The target is the CRISPR-associated endonuclease Cas1 from Helicobacter ganmani.

Target sequence, possibly a single domain: MFDAAFRTLFLSTPARLSLEDKHLCIVQKDKESVKIPLVDILCVMLESHQITLTNALLNAFAQYKIILFACDESHLPSGLFMPFLGQFRGFKQ

Starting nanobody, numbered sequentially along the chain: QVQLQESGGGLVQAGGSLRLSCTTSGLKSSPRFISWFRQAPGEEREFVGAILRSGGYTDYADSVKGRFTISRDNAKNTFYLQMNSLKTEDTAVYYCAAGDIYFSGSSDFMDYWGQGTQVTVSS

The two are predicted to dock like this:
Amino acid sequence: MFDAAFRTLFLSTPARLSLEDKHLCIVQKDKESVKIPLVDILCVMLESHQITLTNALLNAFAQYKIILFACDESHLPSGLFMPFLGQFRGFKQ
Amino acid sequence: QVQLQESGGGLVQAGGSLRLSCTTSGLKSSPRFISWFRQAPGEEREFVGAILRSGGYTDYADSVKGRFTISRDNAKNTFYLQMNSLKTEDTAVYYCAAGDIYFSGSSDFMDYWGQGTQVTVSS
Repeated sequence: MFDAAFRTLFLSTPARLSLEDKHLCIVQKDKESVKIPLVDILCVMLESHQITLTNALLNAFAQYKIILFACDESHLPSGLFMPFLGQFRGFKQ
Repeated sequence: QVQLQESGGGLVQAGGSLRLSCTTSGLKSSPRFISWFRQAPGEEREFVGAILRSGGYTDYADSVKGRFTISRDNAKNTFYLQMNSLKTEDTAVYYCAAGDIYFSGSSDFMDYWGQGTQVTVSS
């Protein structure tokens, strides 16, 4: 199923992340912005602690089923954000 | 500032092995990724594999999985590409590169490149 062209993105530098027209926009200090189509991304690893992102981007990650990993100061994964679908539609008390 | 130098290339018979080295200087906490690419005459540059400098993540092109292994020196100044079961299709100039944005297989985000080392696999 997932042997397609979807790719892992590692961000190991301070950056601001936002959504622009179905693209992940990456802004680094003193560099031109980088734009990557969301359809090409399988998951994102936030290895730098100086990364900020918008809530709009997080919602787009959920829509595109992109998993986001946060890393600790030892550069090891310590948390994740993933799509949350369907499970609450049938929830009863 | 940051400099990368490949070495260890040469002529080898098919089925043989070769180890390439990427010696780095000027690296500090960044860049965090070291990647290997190769380019055969008349072809576009092709991803071979990558390693996160901490050693916690490696990635390989399908064409080399199981045959090539990337590793690093304990002193963190040298990275290796161990190439086993070599085929004539592996003949190329091999480059190491370094960057902080890694997008699987892409050369577009590499900030520094080595000069390249020739590998020739004869049948």

All structures and binding effects here are predicted by computation, and none has been measured.

What happens if the binder takes L52V in CDR2 together with I101L and F103N in CDR3? Computed binding falls steeply, and the starting sequence remains the working design. Originally, L52 rests against target E47, I101 against L11 and Q28, and F103 against R7, T8, L9, I36, D40 and I41. The candidate has no reliable pose, so its contacts cannot be read. Trading a well-surrounded aromatic ring for a small polar amide is a plausible cause, but three replacements share the result.

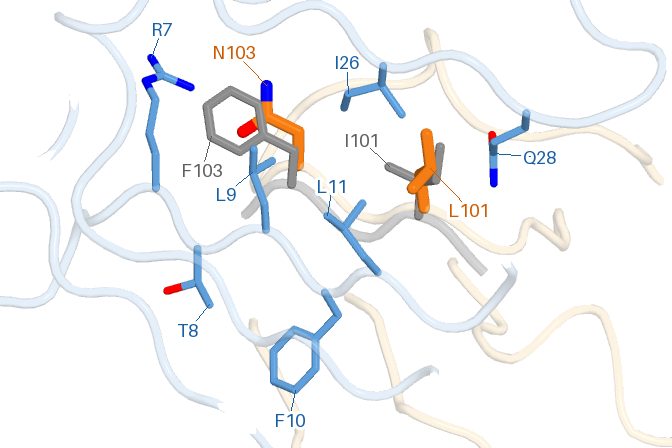
F103N and I101L, with old side chains in gray, new ones in orange, and target residues R7 to L11, I26 and Q28 in blue. Throughout, dashed lines are the polar contacts of just the one model drawn; the text counts only contacts that most of the models share.

How does the CDR2 pair L52R and Y57S fare? It scores above the starting sequence and becomes the working design. Where leucine only lay against target E47, R52 offers a complementary charge, forming a salt bridge and also packing on F10. Binder R32 gives up its own bridge to E47, and S104 loses its hold on target R7. Position 57 switches from target F10 to F2, which binder F33, D59 and Y102 now touch too. The smaller serine may make room for F2, though neither replacement is tested alone.

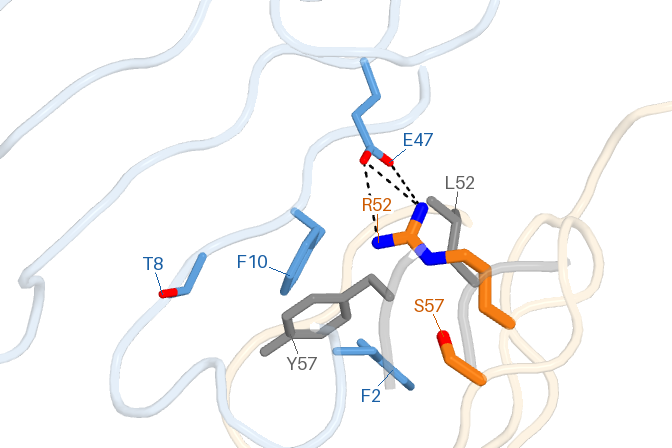
L52R and Y57S with target F2, T8, F10 and E47.

Suppose R52W in CDR2 is combined with I101M in CDR3: what follows? The modelled interaction gets much weaker, and neither is kept. Tryptophan still meets target F10 but cannot form the salt bridge with E47. Methionine adds target I26 and Q28 to isoleucine's contact with L11. Elsewhere, binder K65 pairs with target D3, while F33, D59 and Y102 lose F2. The new contacts apparently fail to make up for the losses, although the cost cannot be divided between the replacements.

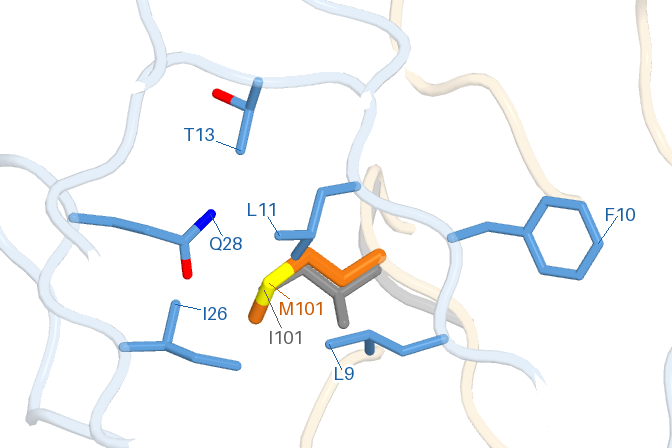
I101M with target L9, F10, L11, T13, I26 and Q28.

What about S57R in CDR2, with D100Q and F103S in CDR3? This candidate scores far below the working design and is set aside. Beforehand, S57 touches target F2, D100 makes a backbone hydrogen bond with S12 and lies against T13, and F103 sits among residues including L9, I36 and I41. Afterward, no dependable pose emerges. Again a small polar group replaces the ring at 103, which is suggestive without isolating the cause.

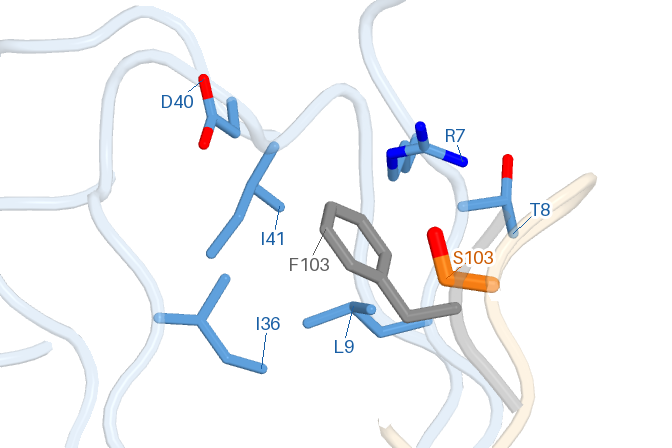
F103S with target R7, T8, L9, I36, D40 and I41.

Where do the CDR3 replacements D100S, F103T and D111N lead? Computed binding goes down sharply, so all are discarded. S100 keeps the backbone bond to target S12. T103 hydrogen-bonds to the backbone of T8, but of phenylalanine's packing partners it retains only L9. Neutral N111 merely grazes target K31, where aspartate made a salt bridge, and binder F33, D59 and Y102 let go of F2. Lost hydrophobic packing and lost charge pairing probably both matter.

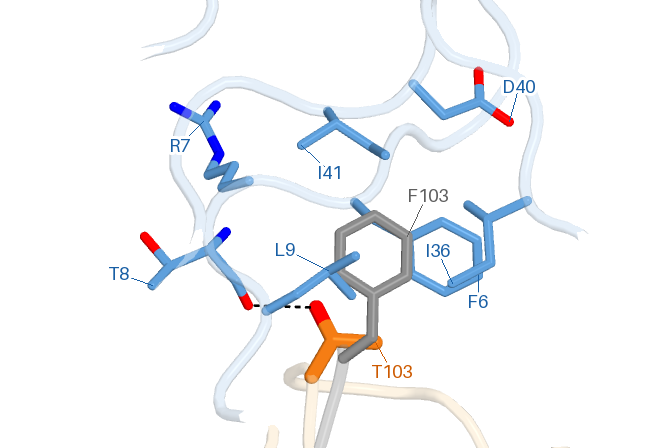
F103T with target F6, R7, T8, L9, I36, D40 and I41.

What does F109L do on its own in CDR3? The candidate scores about level with the working design, which stays as it is. Phenylalanine covers V34 and I36 on a target strand, whereas leucine reaches only V34. A smaller hydrophobic side chain seems sufficient here.

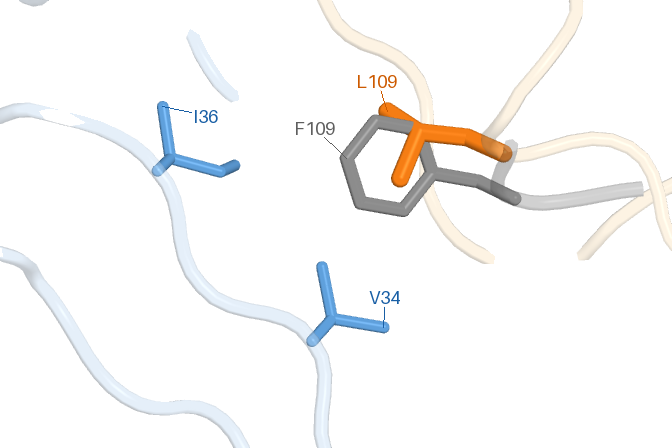
F109L with target V34 and I36.

And the same exchange in CDR1, F33L? The modelled interaction gets weaker, so F33 stays. Its ring packs against target F2 and F10, while leucine holds no lasting contact with the target. Leucine is also hydrophobic, so the reach and flat face of the ring are probably what suit these aromatic partners.

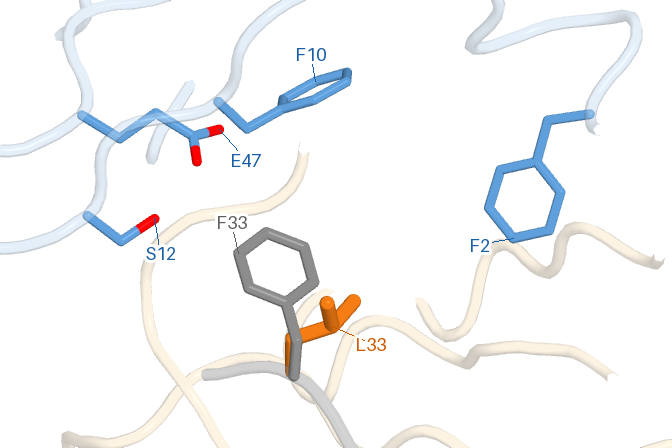
F33L with target F2, F10, S12 and E47.

How does the complex respond to T58D in CDR2? Computed binding hardly moves, and the replacement is not adopted. Threonine only brushes target F2 and D3, and aspartate makes no persistent contact. There appears to be little to lose at this edge of the interface.

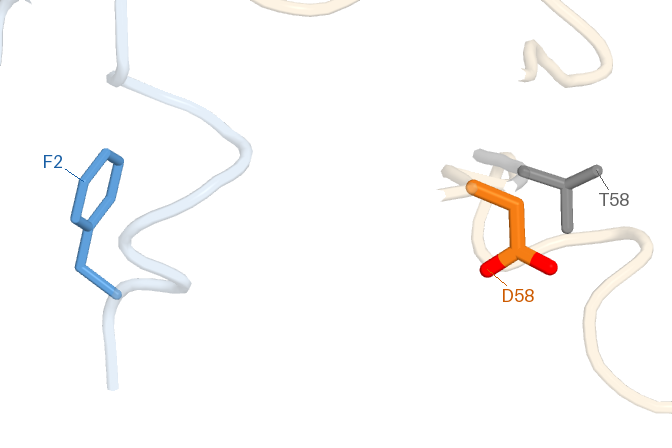
T58D with target F2.

What comes of Y102Q in CDR3? It scores below the working design, and tyrosine is retained. Glutamine preserves both the backbone hydrogen bond and the packing with target F10, but loses F2, as do binder F33 and D59. Binder S104 gains packing and hydrogen bonds with target F6, without rescuing the result. The tyrosine ring likely helps hold F2 in an aromatic cluster.

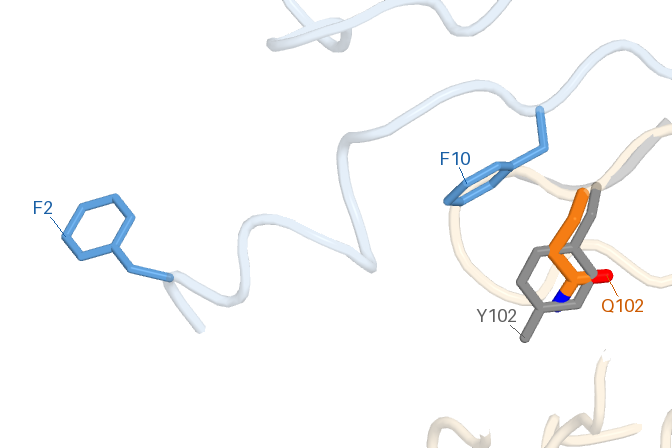
Y102Q with target F2 and F10.

What if K28P in CDR1 accompanies D100A in CDR3? The modelled interaction is about as strong as before, and the pair is not carried forward. Neither lysine nor proline at 28 engages the target steadily. A100 keeps the backbone pairing with target S12, adds another hydrogen bond to it, and still touches T13. Binder S30 also bonds to S12 and I101 reaches I26 and V34, while R52 leaves F10. The acid at 100 looks dispensable, as fits a position that bonds through its main chain.

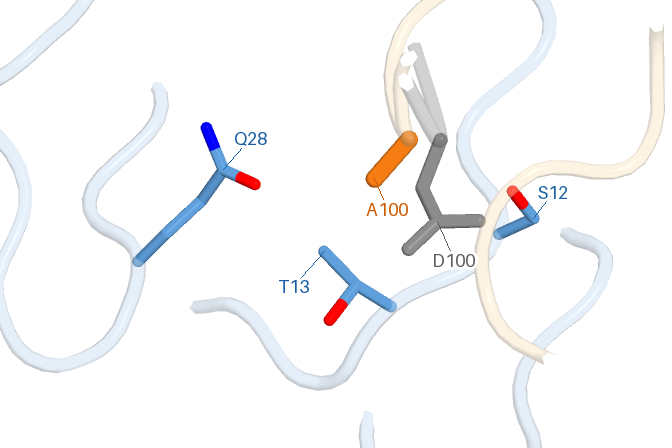
D100A with target S12, T13 and Q28.

What is the effect of I51Y in CDR2? Computed binding is essentially unchanged, and isoleucine stays. It only skims target F2, and tyrosine finds no regular partner. An added ring seems to offer nothing unless it is placed to meet the target.

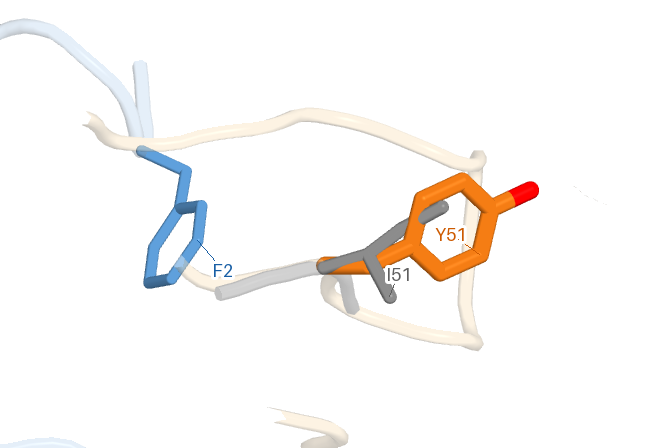
I51Y with target F2.

How does D108R in CDR3 compare? Computed binding goes up, and this candidate becomes the working design. Aspartate has no steady contact, whereas arginine hydrogen-bonds to the backbone of target K35. Its long side chain can donate a hydrogen bond to a strand's carbonyl oxygen, which aspartate cannot, and that probably explains the gain.

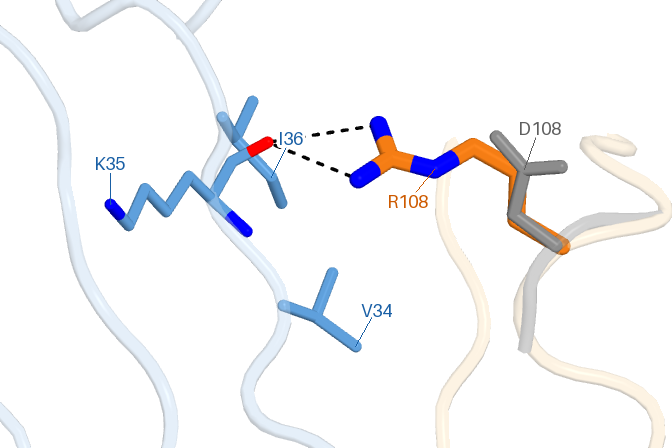
D108R with target V34, K35 and I36.

And an arginine in CDR1, through P31R? The candidate scores below the working design and is dropped. Proline has no stable contact, and arginine only grazes target S12. Binder D100 gains a salt bridge with target K31 and I101 touches I26, but F33, A50 and S57 all lose F2. Proline restricts the backbone, so it may help indirectly by holding CDR1 in shape.

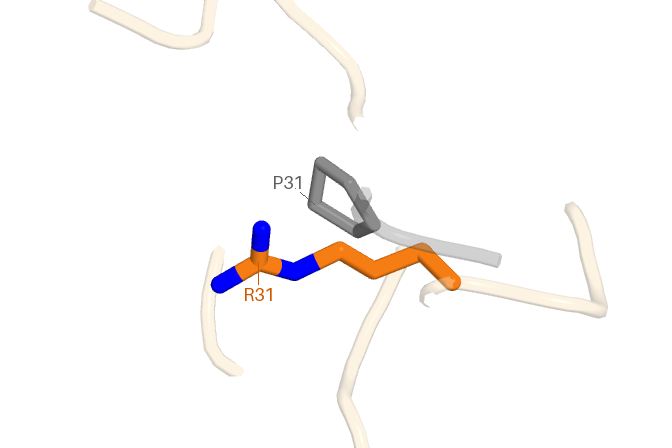
P31R, with no target residue close enough to be drawn.

What does lengthening a CDR2 acid with D59E do? It leaves computed binding about where it was, and D59 remains. Both side chains lie against target F2, so this contact seems to tolerate the extra carbon.

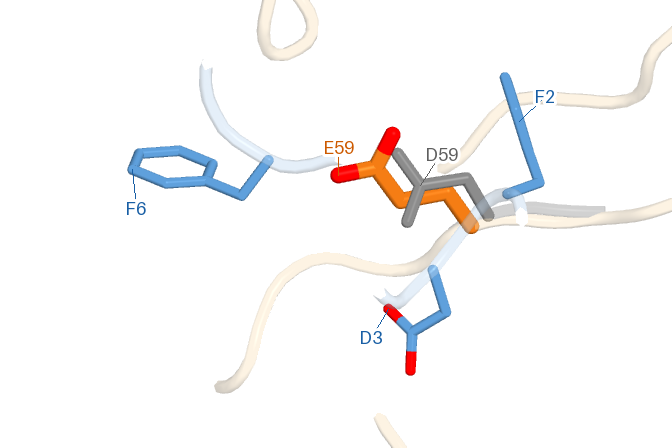
D59E with target F2, D3 and F6.

What happens when I101L is made alone in CDR3? The modelled interaction gets far weaker, and isoleucine is kept. I101 packs against target L11 and T13, while leucine keeps L11, leaves T13 and meets L9 and I26. These contacts do not readily explain so large a drop. Isoleucine branches close to the backbone, unlike leucine or methionine, and may better support the extended shape of this stretch. This result also means that F103N cannot take sole blame for the first candidate.

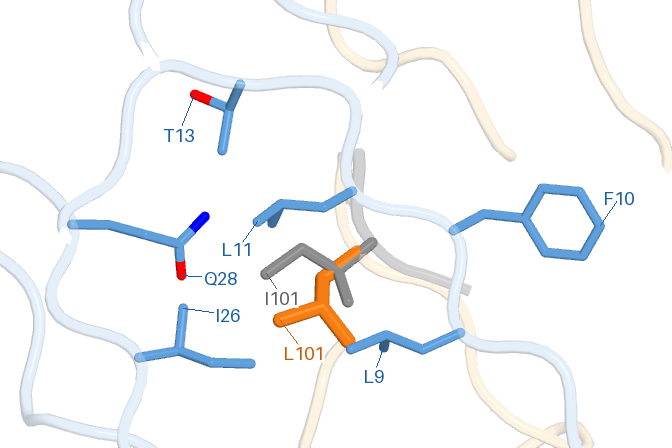
I101L with target L9, F10, L11, T13, I26 and Q28.

How do R32D in CDR1 and D100A and S107E in CDR3 behave together? They score above the working design, and all three are carried forward. R32 had packed on target S12 and H75 and hydrogen-bonded to H75, but D32 scarcely reaches either. Binder R52 now hydrogen-bonds to both and shifts its packing from F10 to F2. A100 preserves the contacts with S12 and T13, and position 107 has no steady partner before or after. Removing a neighboring positive charge may let R52 settle in, though no single replacement can be credited.

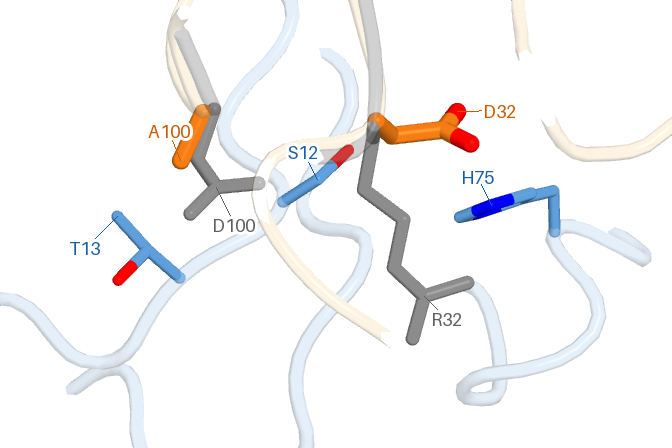
D100A and R32D with target S12, T13 and H75.

What does S104I bring to CDR3? Computed binding drops a long way, and serine stays. It lightly touches target R7 and T8, whereas isoleucine packs on F6. Binder S30 gains hydrogen bonds to target S12, but F33, A50 and R52 lose F2, and binder D32 comes close to the like-charged target E47. The bulkier side chain may displace the target's N-terminal segment and unsettle the wider interface.

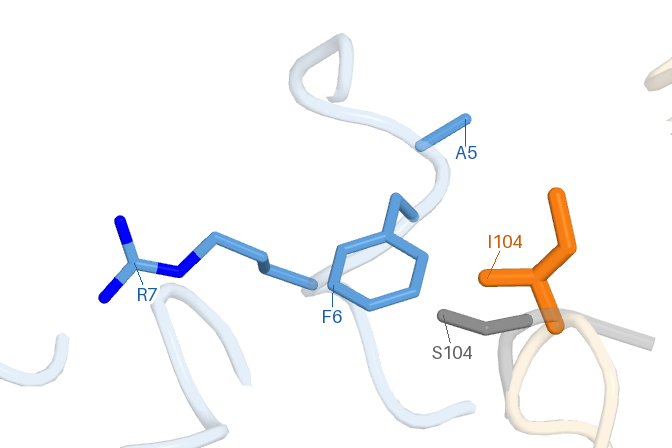
S104I with target A5, F6 and R7.

The best design overall therefore carries R32D, L52R, Y57S, D100A, S107E and D108R. It scores far above the starting nanobody, and its interface is predicted with confidence.

Final sequence: QVQLQESGGGLVQAGGSLRLSCTTSGLKSSPDFISWFRQAPGEEREFVGAIRRSGGSTDYADSVKGRFTISRDNAKNTFYLQMNSLKTEDTAVYYCAAGAIYFSGSERFMDYWGQGTQVTVSS

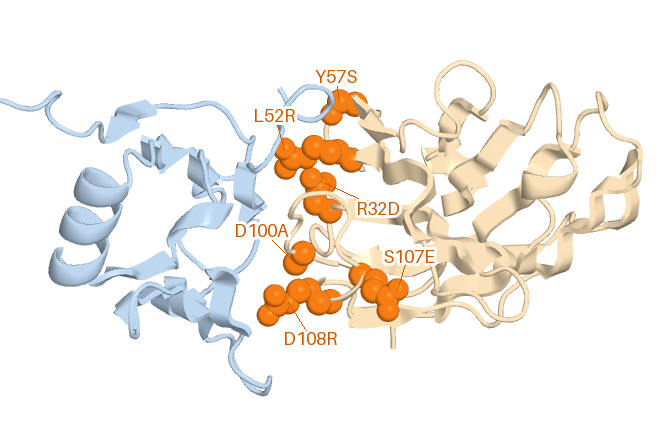
The whole final complex, with the target in pale blue, the binder in pale orange, and side chains that differ from the start as orange spheres.

So what does this target want from a binder? The predictions favor a CDR3 that runs along the target strand from T8 to L11, with backbone hydrogen bonds from binder 102 to F10 and from 100 to the adjoining S12. Alanine suffices at 100, but 101 prefers isoleucine even to leucine. They favor a large hydrophobic ring at 103, against target L9, I36 and I41, although the small polar alternatives were only tried alongside other replacements. Aromatic rings at binder 33 and 102 suit target F2 and F10, while either phenylalanine or leucine serves at 109.

Around that core, the favored arrangement has arginine at 52 for target E47, S12 and H75, arginine at 108 for the K35 backbone, and aspartate at 111 for target K31. Binder positions 51, 58 and 59 tolerate the replacements tried, with no predicted gain. The models argue against bulk at 104, against exchanging proline for arginine at 31, and against changes that release target F2, a loss shared by several of the lower-scoring candidates even when they make new contacts elsewhere.